# An antibody Fv against a D-Ala-D-Ala carboxypeptidase family metallohydrolase

The binder covers a surface formed by helices, neighbouring loops and a strand near the C-terminus of its target, a D-Ala-D-Ala carboxypeptidase family metallohydrolase from Pseudomonadota. The sequence shown may be one domain of the protein.

Target: MSERISPHFRRGEFACSCGCGFDTVDHGTLEILEATREHFGVPVTVTSGCRCPEYNARIGGAAHSQHKVSRAADIQVKGVDPDEVHDWIDANFPFVSLGRYDTFTHVDTRSDGPARWDG

Starting Fv: VH: EVQLVESGGGLVQPGGSLRLSCAASGFSLSSHTMHWVRQAPGKGLEWVAYISPDGGFTSYADSVKGRFTISADTSKNTAYLQMNSLRAEDTAVYYCARLDKRRGRRRRSKVSLMLEYWGQGTLVTVSS VL: DIQMTQSPSSLSASVGDRVTITCRASQSISSYLAWYQQKPGKAPKLLIYSASTLQSGVPSRFSGSRSGTDFTLTISSLQPEDFATYYCQQTSLFSFTFGQGTKVEIK

In silico complex, binder last:
């Protein structure tokens, strides 16, 4: 069991899916995820955290993906529509970048944001 | 017509406390992030704090962390800055300001953020 | 934290002069920078957002530009009402930091 890095999240939840061990997360990104968890009151699943360069390329990720630098997370909130999650974060944290997807919400803390896009 | 009116400033001794109010009209505090920005006499602007619309997220400048608390009461449409353990360097005009955002129409767009509306400021003097 | 280094701290100029004020960000902030004008005893007034977009009602003699992490506010022909202090502000991260300010004085 990986170390707990905040009240509701463990480091291993952010690990690259390829198994390389890349599992860090930006403090600001973690704060947004904690705020989201507290607001909705239900489990938040990190469906994608870190992506090492090789894994990111293999799955067709953007060359400058914030997942490659530990600043991004793709999340699902149990029983909550991804659009509702997106809209709540947009209203409360307008300075973060958000991607709207059919089955998850992308959030990242890029310093050259905030960006908004549809997946 | 968006308006912001600060109040609660005054003279206070070091170590004392004050609570500033920012009364908003023409919009609901539940729809915008609110900020406090201060300006010491003869000095530049210093961002102090902000609060998210639902009050769930707050952020503070290092110079005030642990001493100042930003809050909001949406039923009164008023934001507050509770200032404790005041120091001489906290002497300033305190402004509240509303964060506005603008988004382009493209599928991928940037969100422009700015402090478009400001109050007139309220003076806080910390002196023995 | 992103530091905003603004220069010069003050300048003197004559009506009609071209005035240039710069801000440098300590890291990339893309175009997420605003410029404000402040006159004595008044609250700051937004001039420019997103580095180069003029706020409604701001005269066209004001312009902003970006080159990497360097941002410039230009007044193409200084008018008497432009003597004021100018501030840049980064708007891209959690702590909305300002530059130190540039006081523009009429000779």
């Amino acid at each position: 069991m990986s170390e707990r890095i905040s009240p509701h999240f463990r480091r291993g939840e952010f690990a690259c899916s390829c198994g390389c061990g890349f599992d860090t997360v930006d403090h600001g990104t973690l704060e947004i995820l904690e705020a989201t968890r507290e607001h909705f009151g239900v489990p938040v699943t990190v469906t994608s955290g870190c992506r090492c360069p090789e894994y990111n390329a293999r799955i067709g990720g953007a060359a400058h993906s914030q997942h490659k630098v530990s600043r991004a997370a793709d999340i699902q909130v149990k029983g909550v529509d991804p659009d509702e999650v997106h809209d709540w974060i947009d209203a409360n944290f307008p300075f973060v970048s958000l991607g709207r997807y059919d089955t998850f919400t992308h959030v990242d803390t890029r310093s050259d944001g905030p960006a908004r896009w549809d997946g | 017509e968006v308006q912001l009116v600060e109040s609660g400033g005054g003279l206070v001794q070091p170590g004392g406390s004050l609570r500033l109010s920012c009364a908003a009209s023409g919009f609901s505090l539940s729809s915008h992030t609110m900020h406090w920005v201060r300006q010491a006499p003869g000095k530049g602007l210093e961002w102090v704090a902000y609060i998210s619309p639902d009050g769930g997220f707050t952020s503070y400048a290092d110079s005030v962390k642990g001493r100042f608390t930003i809050s909001a009461d949406t039923s009164k449409n008023t934001a507050y800055l509770q200032m404790n353990s005041l120091r001489a360097e906290d002497t300033a005009v305190y402004y509240c300001a509303r964060l506005d955002k603008r988004r382009g129409r493209r599928r991928r767009s940037k969100v422009s953020l700015m402090l478009e509306y400001w109050g007139q400021g309220t003076l806080v003097t910390v002196s023995s | 934290d992103i530091q905003m280094t603004q220069s010069p701290s003050s300048l003197s100029a004559s009506v009609g002069d071209r005035v240039t004020i710069t801000c440098r960000a300590s890291q990339s902030i893309s175009s997420y920078l605003a410029w404000y004008q402040q006159k004595p005893g008044k609250a700051p007034k937004l001039l420019i957002y997103s580095a180069s977009t003029l706020q409604s009602g701001v005269p066209s003699r004001f312009s902003g530009s970006r080159s990497g992490t360097d941002f410039t506010l230009t007044i193409s022909s200084l008018q008497p009402e432009d003597f004021a202090t100018y501030y840049c502000q980064q708007t891209s991260l959690f702590s909305f930091t300002f530059g130190q300010g540039t006081k523009v004085e009429i000779k």

All structures and binding effects described here come from computation rather than experiment. Numbering is sequential along each chain and follows no antibody scheme. Binder residues are marked VH or VL, and unmarked residues belong to the target. Each round mutates the best design so far and is compared with it.

## CDR-H1 and CDR-L1

Round 1 introduces VH T33H, which is predicted to improve binding. The CDR-H1 threonine only grazes Ala91 and Pro94, where a target helix runs into a loop. Histidine hydrogen-bonds to the backbone of Asn92 and rests against Pro94. Its longer, polar ring probably bridges a gap that threonine leaves open. The mutation is carried forward.

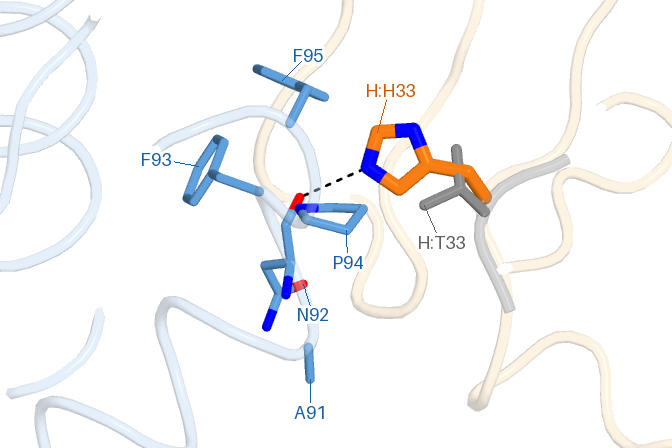
VH T33H near Asn92, Pro94 and Phe95, with the old side chain in gray, the new one in orange and target residues in blue. The close-ups each come from a single predicted structure, whose polar contacts are dashed; the text follows the consensus of the predictions, so the two can differ.

In round 2, VL Y32N is predicted to improve binding greatly. The CDR-L1 tyrosine lies across Asp112, Gly113 and Pro114 and hydrogen-bonds to the Pro114 backbone. Asparagine gives up that packing and bonds to the Gly113 backbone instead. Elsewhere, VH Lys110 gains a hydrogen bond to the Asp112 backbone, while VL Ser92 loses its bond to the Ser111 backbone. A compact amide may let this target loop settle more comfortably between the two chains. The asparagine is retained.

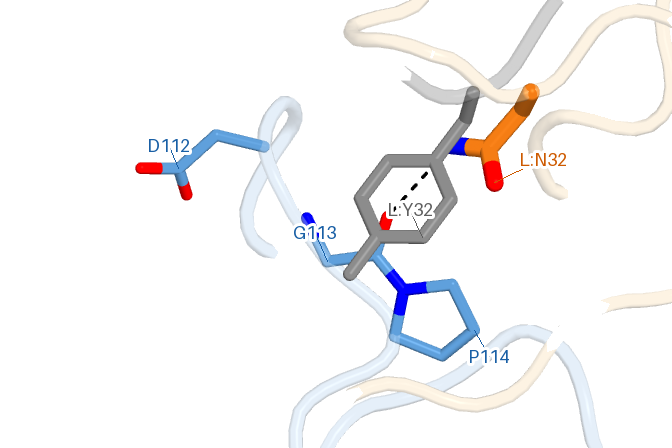
VL Y32N beside Asp112, Gly113 and Pro114.

## CDR-H3 and CDR-H2

Round 3 combines VH K101R+S109R+K110R and is predicted to impair binding. In CDR-H3, VH Arg101 preserves the lysine's salt bridge and backbone contact with Asp90 but comes close to the like-charged Arg116. VH Arg109 keeps the main-chain bond to Arg116 and adds packing there, and VH Arg110 bonds to the backbone of Gly113 as well as Asp112.

Meanwhile, VH Arg103 leaves Arg116 for a salt bridge with Asp90, and backbone hydrogen bonds disappear between VH Arg107 and Asp118 and between VH Asp54 and Asn92. Crowding of positive groups around Arg116 is a plausible cost, though no single mutation can be blamed. The set is dropped.

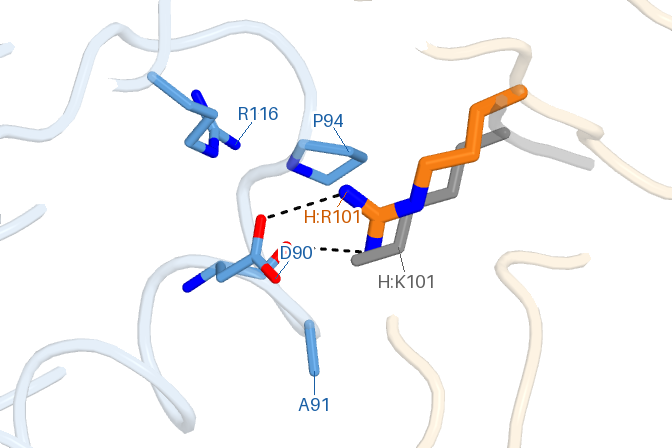
VH K101R with Asp90, Pro94 and Arg116.

Round 4 tests VH S52A+S109N+L113W, and the prediction is a severe impairment of binding. Beforehand, VH Ser52 in CDR-H2 hydrogen-bonds to Asn92, VH Ser109 pairs with the Arg116 backbone, and VH Leu113 sits against Pro94 and Phe95. The mutant cannot be placed reliably on the target, so its contacts are unknown. Alanine removes a bonding hydroxyl and tryptophan may overfill the leucine's space, but these remain conjectures. None of the mutations is kept.

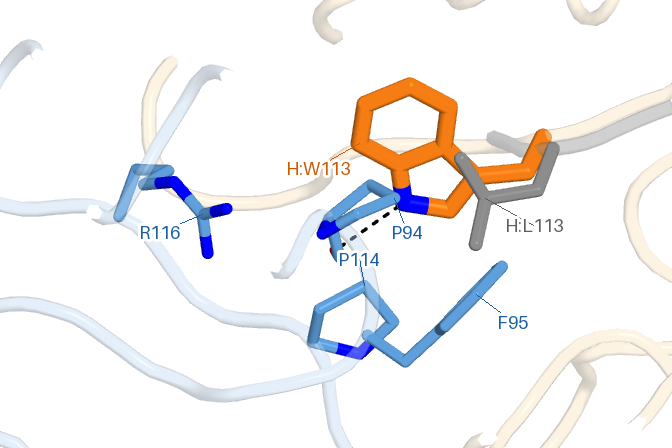
VH L113W near Pro94, Phe95 and Pro114.

## Around Phe95, Asn92 and Gly113

The combination in round 5, VH M34L+Y50F with VL A51G, is predicted to improve binding. VH position 34 in CDR-H1 and VL position 51 in CDR-L2 have no persistent contact with the target before or after. VH Phe50 in CDR-H2 meets Phe95 just as the tyrosine does. VH His33 now also reaches Phe95 and VL Phe94 reaches Phe93, while VH Asp54 loses its backbone bond with Asn92.

Removing a hydroxyl may suit this aromatic patch, although the other mutations could contribute by adjusting the loops. Credit cannot be divided, and all three enter the best design so far.

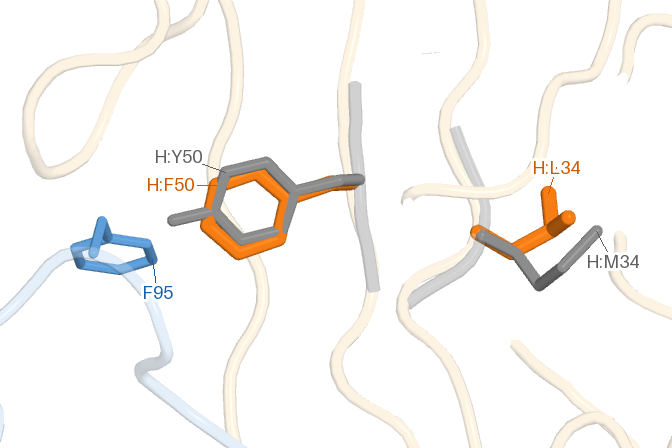
VH Y50F+M34L, shown with Phe95.

With VH S52D in round 6, binding is predicted to be sharply impaired. Aspartate still touches Asn92 but lacks the serine's hydrogen bond. VH Pro53 loses contact with Ala91, VL Phe94 loses Phe93, and VH Arg103 has an unfavorable charge encounter with Arg116. The position appears to need a small, neutral hydrogen-bonding group, since a carboxylate is costly to bury without a partner. Serine stays.

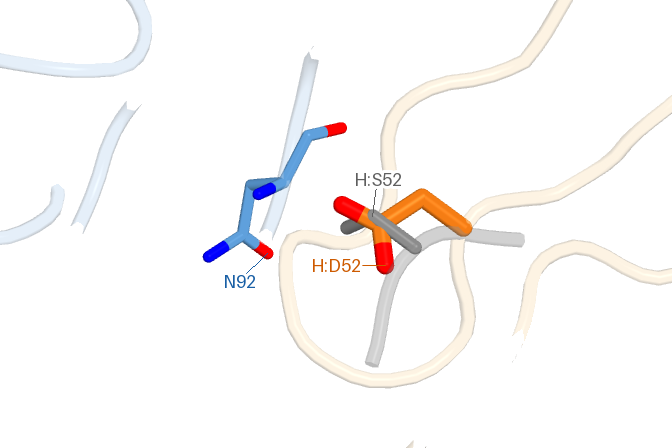
VH S52D next to Asn92.

Round 7 makes VL N32R, which is predicted to impair binding. Arginine keeps the hydrogen bond to the Gly113 backbone and adds packing against Gly113 and Pro114. VH Asp54 gains a hydrogen bond to His39, but VH Arg108 approaches the similarly charged Arg110. Both tyrosine and arginine press against the target loop and fare worse than asparagine, suggesting that bulk is unwelcome here. Asparagine is kept.

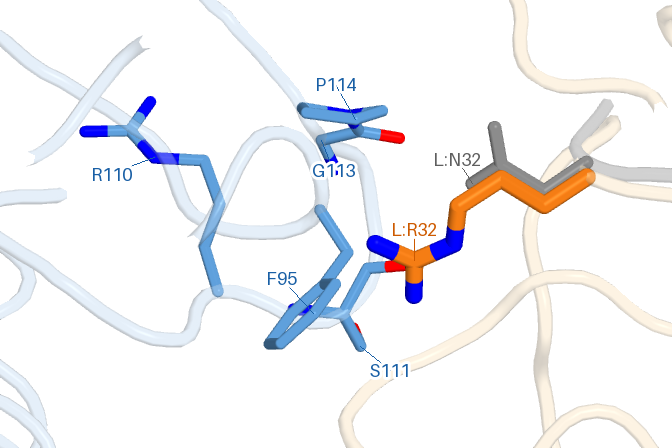
VL N32R with Arg110, Gly113 and Pro114.

## CDR-H3 beside Asp90 and Arg116

VH R103Y, in round 8, leaves predicted binding essentially unchanged. The arginine lies against Arg116, whereas tyrosine contacts Asp90 and hydrogen-bonds to it. One interaction seems to substitute for the other, and a positive charge appears dispensable here. The mutation is not adopted.

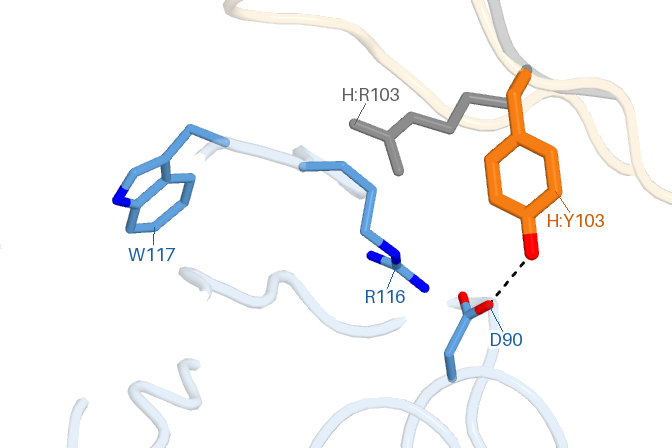
VH R103Y near Asp90, Arg116 and Trp117.

Round 9 brings VH S109I and is predicted to impair binding. Isoleucine maintains the serine's main-chain hydrogen bond with Arg116 and adds side-chain contact with it. VH Arg103 gains a salt bridge to Asp90 but also a close approach to the positive charge of Arg116. A larger side chain may disturb the arrangement around this strand by more than its packing repays. The design keeps serine.

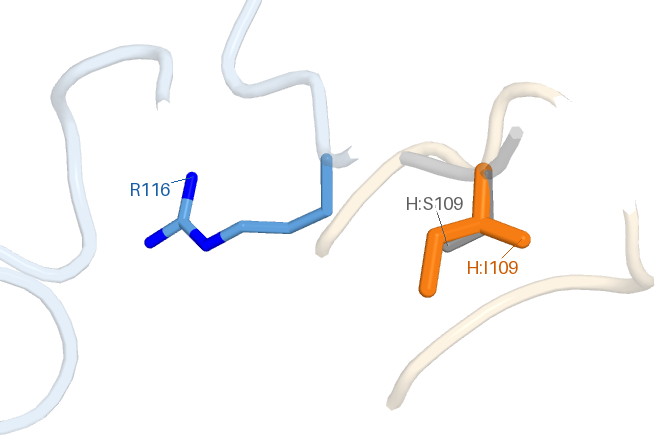
VH S109I beside Arg116.

## The aromatic patch and its rim

For round 10, VH G56L+K101Y with VL F94Q, the model predicts greatly impaired binding. VH Gly56 in CDR-H2 only brushes Ala35 and Asn92, while leucine reaches His39. VH Tyr101 hydrogen-bonds to Asp90 and touches Pro94 but cannot form the lysine's salt bridge.

In CDR-L3, VL Phe94 nestles among Gly28, Ile32, Phe93 and Phe95, and glutamine retains only Phe95. Neighbouring VL Leu93 also loses Phe95 and Thr109. Vacating a hydrophobic site and removing a charge pair are both likely costs, though this round does not separate them. The combination is discarded.

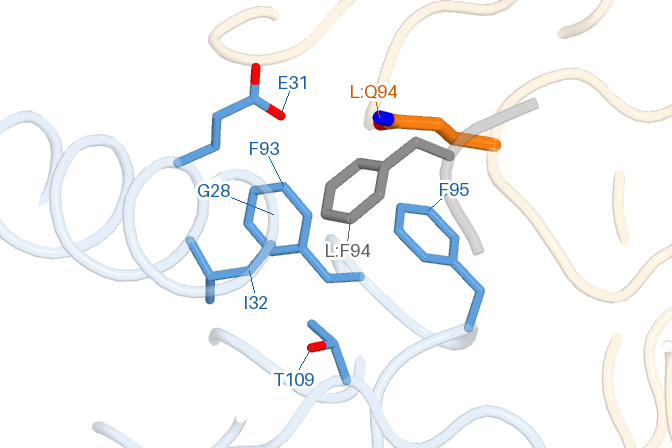
VL F94Q among Gly28, Ile32, Phe93 and Phe95.

In round 11, VH H33P is predicted to impair binding. The hydrogen bond to the Asn92 backbone and the packing with Pro94 and Phe95 give way to glancing contact with Ala91 and Pro94. VH Phe57 gains contact with Phe95, apparently without compensating. Proline falls short much as threonine does, supporting the value of histidine's reach and polarity. Histidine remains.

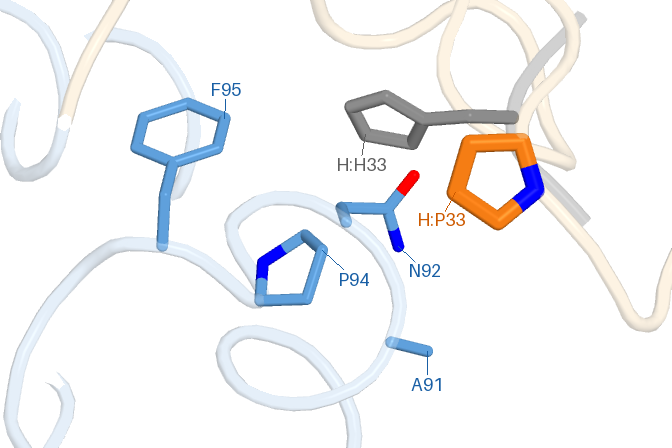
VH H33P near Ala91, Asn92, Pro94 and Phe95.

Round 12 joins VH S52T to VL L93K+F94W, with a predicted impairment of binding. Threonine preserves the serine's interactions with Asn92, and tryptophan touches the same residues as VL Phe94. VL Lys93, however, only skims Phe95, whereas leucine lies against both Phe95 and Thr109. VH His33 loses Phe95 and VH Lys110 loses its bond to Asp112, while VH Asp54 gains one to His39. A charge at this nonpolar rim is a reasonable suspect, but the other, bulkier replacements may also matter. The best design so far is unchanged.

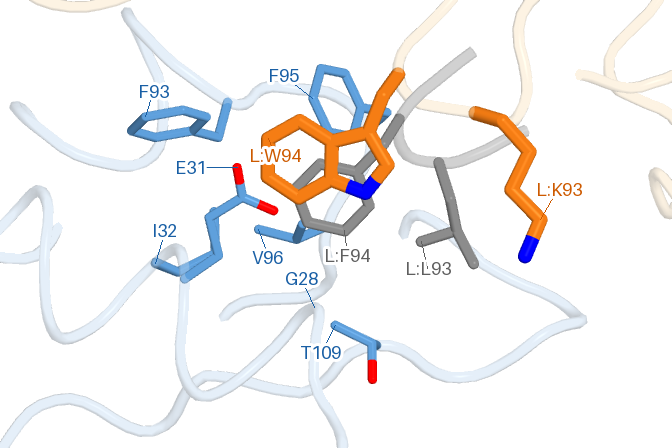
VL L93K+F94W with Ile32, Phe93, Phe95 and Thr109.

## The target's C-terminal loop and strand

Round 13 applies VH P53A+R108I with VL S30H and is predicted to impair binding markedly. In CDR-H2, VH Ala53 keeps the proline's contact with Ala91 but not with Asn92. VH Ile108 meets Trp117 as arginine does, and VL His30 in CDR-L1 extends the serine's contact with Asp112 to Ser111. VL Leu93 loses Phe95. These modest changes do not explain so large an effect, although proline may help hold CDR-H2 in shape. The mutations are set aside.

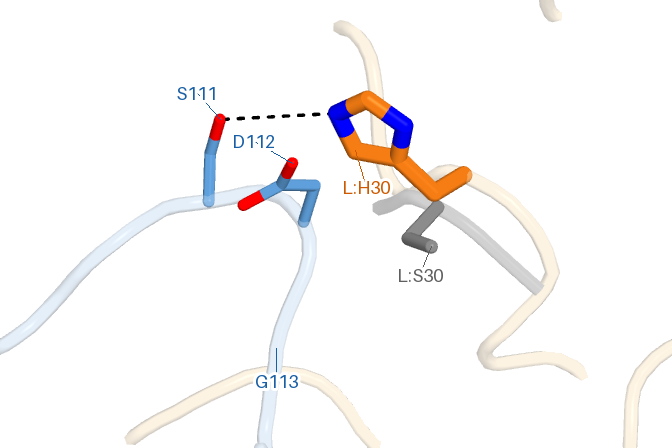
VL S30H beside Ser111, Asp112 and Gly113.

Round 14 tries VH S109R alone, and it is predicted to impair binding. Arginine keeps the main-chain bond to Arg116, lies along that residue and forms a salt bridge with Asp118. As with isoleucine, VH Arg103 ends up near the charge of Arg116. That chemically different replacements both lose suggests that small size matters more here than extra contacts. Serine is retained.

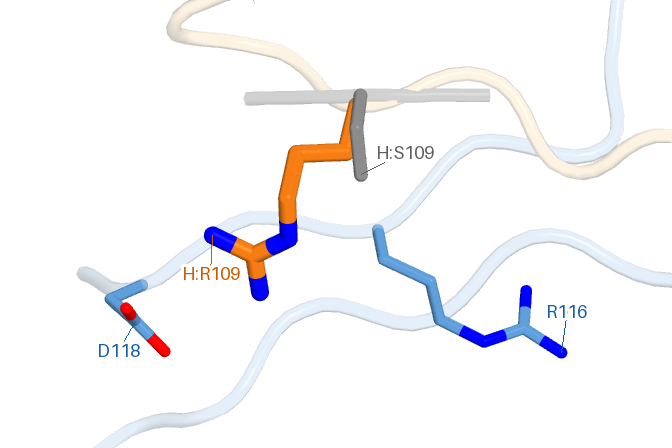
VH S109R with Arg116 and Asp118.

In round 15, VH R108Y makes no appreciable difference to predicted binding. Tyrosine preserves the arginine's contact with Trp117 and adds Ala115, while VH Lys110 gains contact with Gly113. Either a long aliphatic stem or a ring seems able to cover this part of the strand. The mutation is not carried forward.

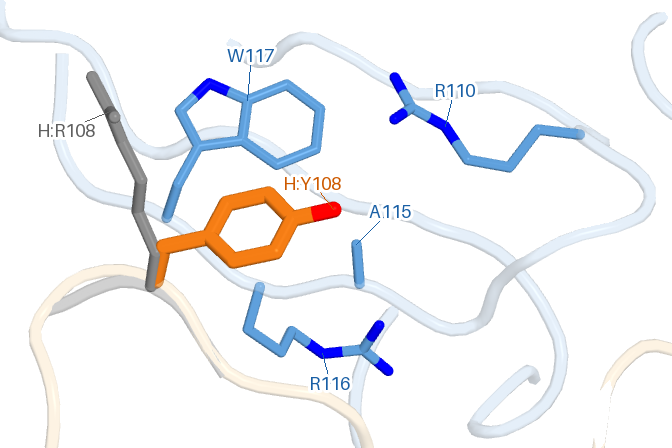
VH R108Y near Ala115, Arg116 and Trp117.

## The resulting interface

The best design overall is that of round 5, carrying VH T33H+M34L+Y50F and VL Y32N+A51G. It is predicted to bind far better than the starting Fv, and its interface is modelled with confidence.

Final Fv: VH: EVQLVESGGGLVQPGGSLRLSCAASGFSLSSHHLHWVRQAPGKGLEWVAFISPDGGFTSYADSVKGRFTISADTSKNTAYLQMNSLRAEDTAVYYCARLDKRRGRRRRSKVSLMLEYWGQGTLVTVSS VL: DIQMTQSPSSLSASVGDRVTITCRASQSISSNLAWYQQKPGKAPKLLIYSGSTLQSGVPSRFSGSRSGTDFTLTISSLQPEDFATYYCQQTSLFSFTFGQGTKVEIK

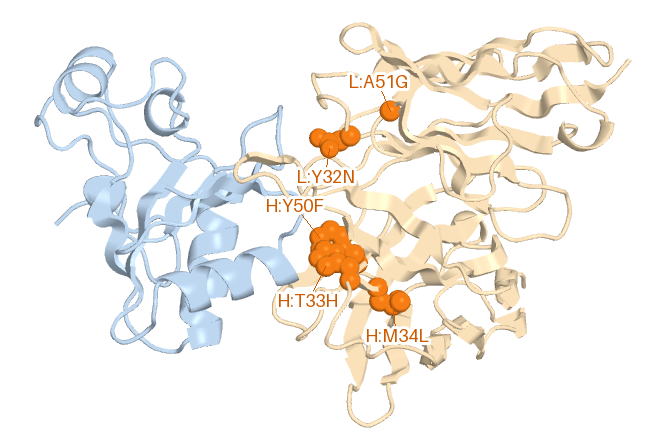
The final complex, with the target in pale blue, the binder in pale orange and side chains that differ from the start as orange spheres.

The predictions favor nonpolar cover over Ile32, Phe93, Pro94 and Phe95, supplied here by VH Phe50, VH Leu113, VL Leu93 and VL Phe94. Around Asn92, they favor histidine at VH 33 to reach the backbone and a small hydroxyl side chain at VH 52. The Asp112–Pro114 loop is best met by a compact amide at VL 32, the largest single predicted gain.

Along the target strand, the favored design pairs main chains through VH Ser109 and VH Val111, with serine preferred at VH 109. VH Lys101 supplies a salt bridge to Asp90, though its contribution is not isolated. VH 103 and VH 108 accept either arginine or tyrosine.

The predictions disfavor bulk at VL 32 and VH 109, aspartate at VH 52, and short side chains at VH 33. Less certainly, they argue against polar replacements at VL 93 and VL 94 and against more positive charge near Arg116. On this surface, added contacts alone do not reliably improve predicted binding.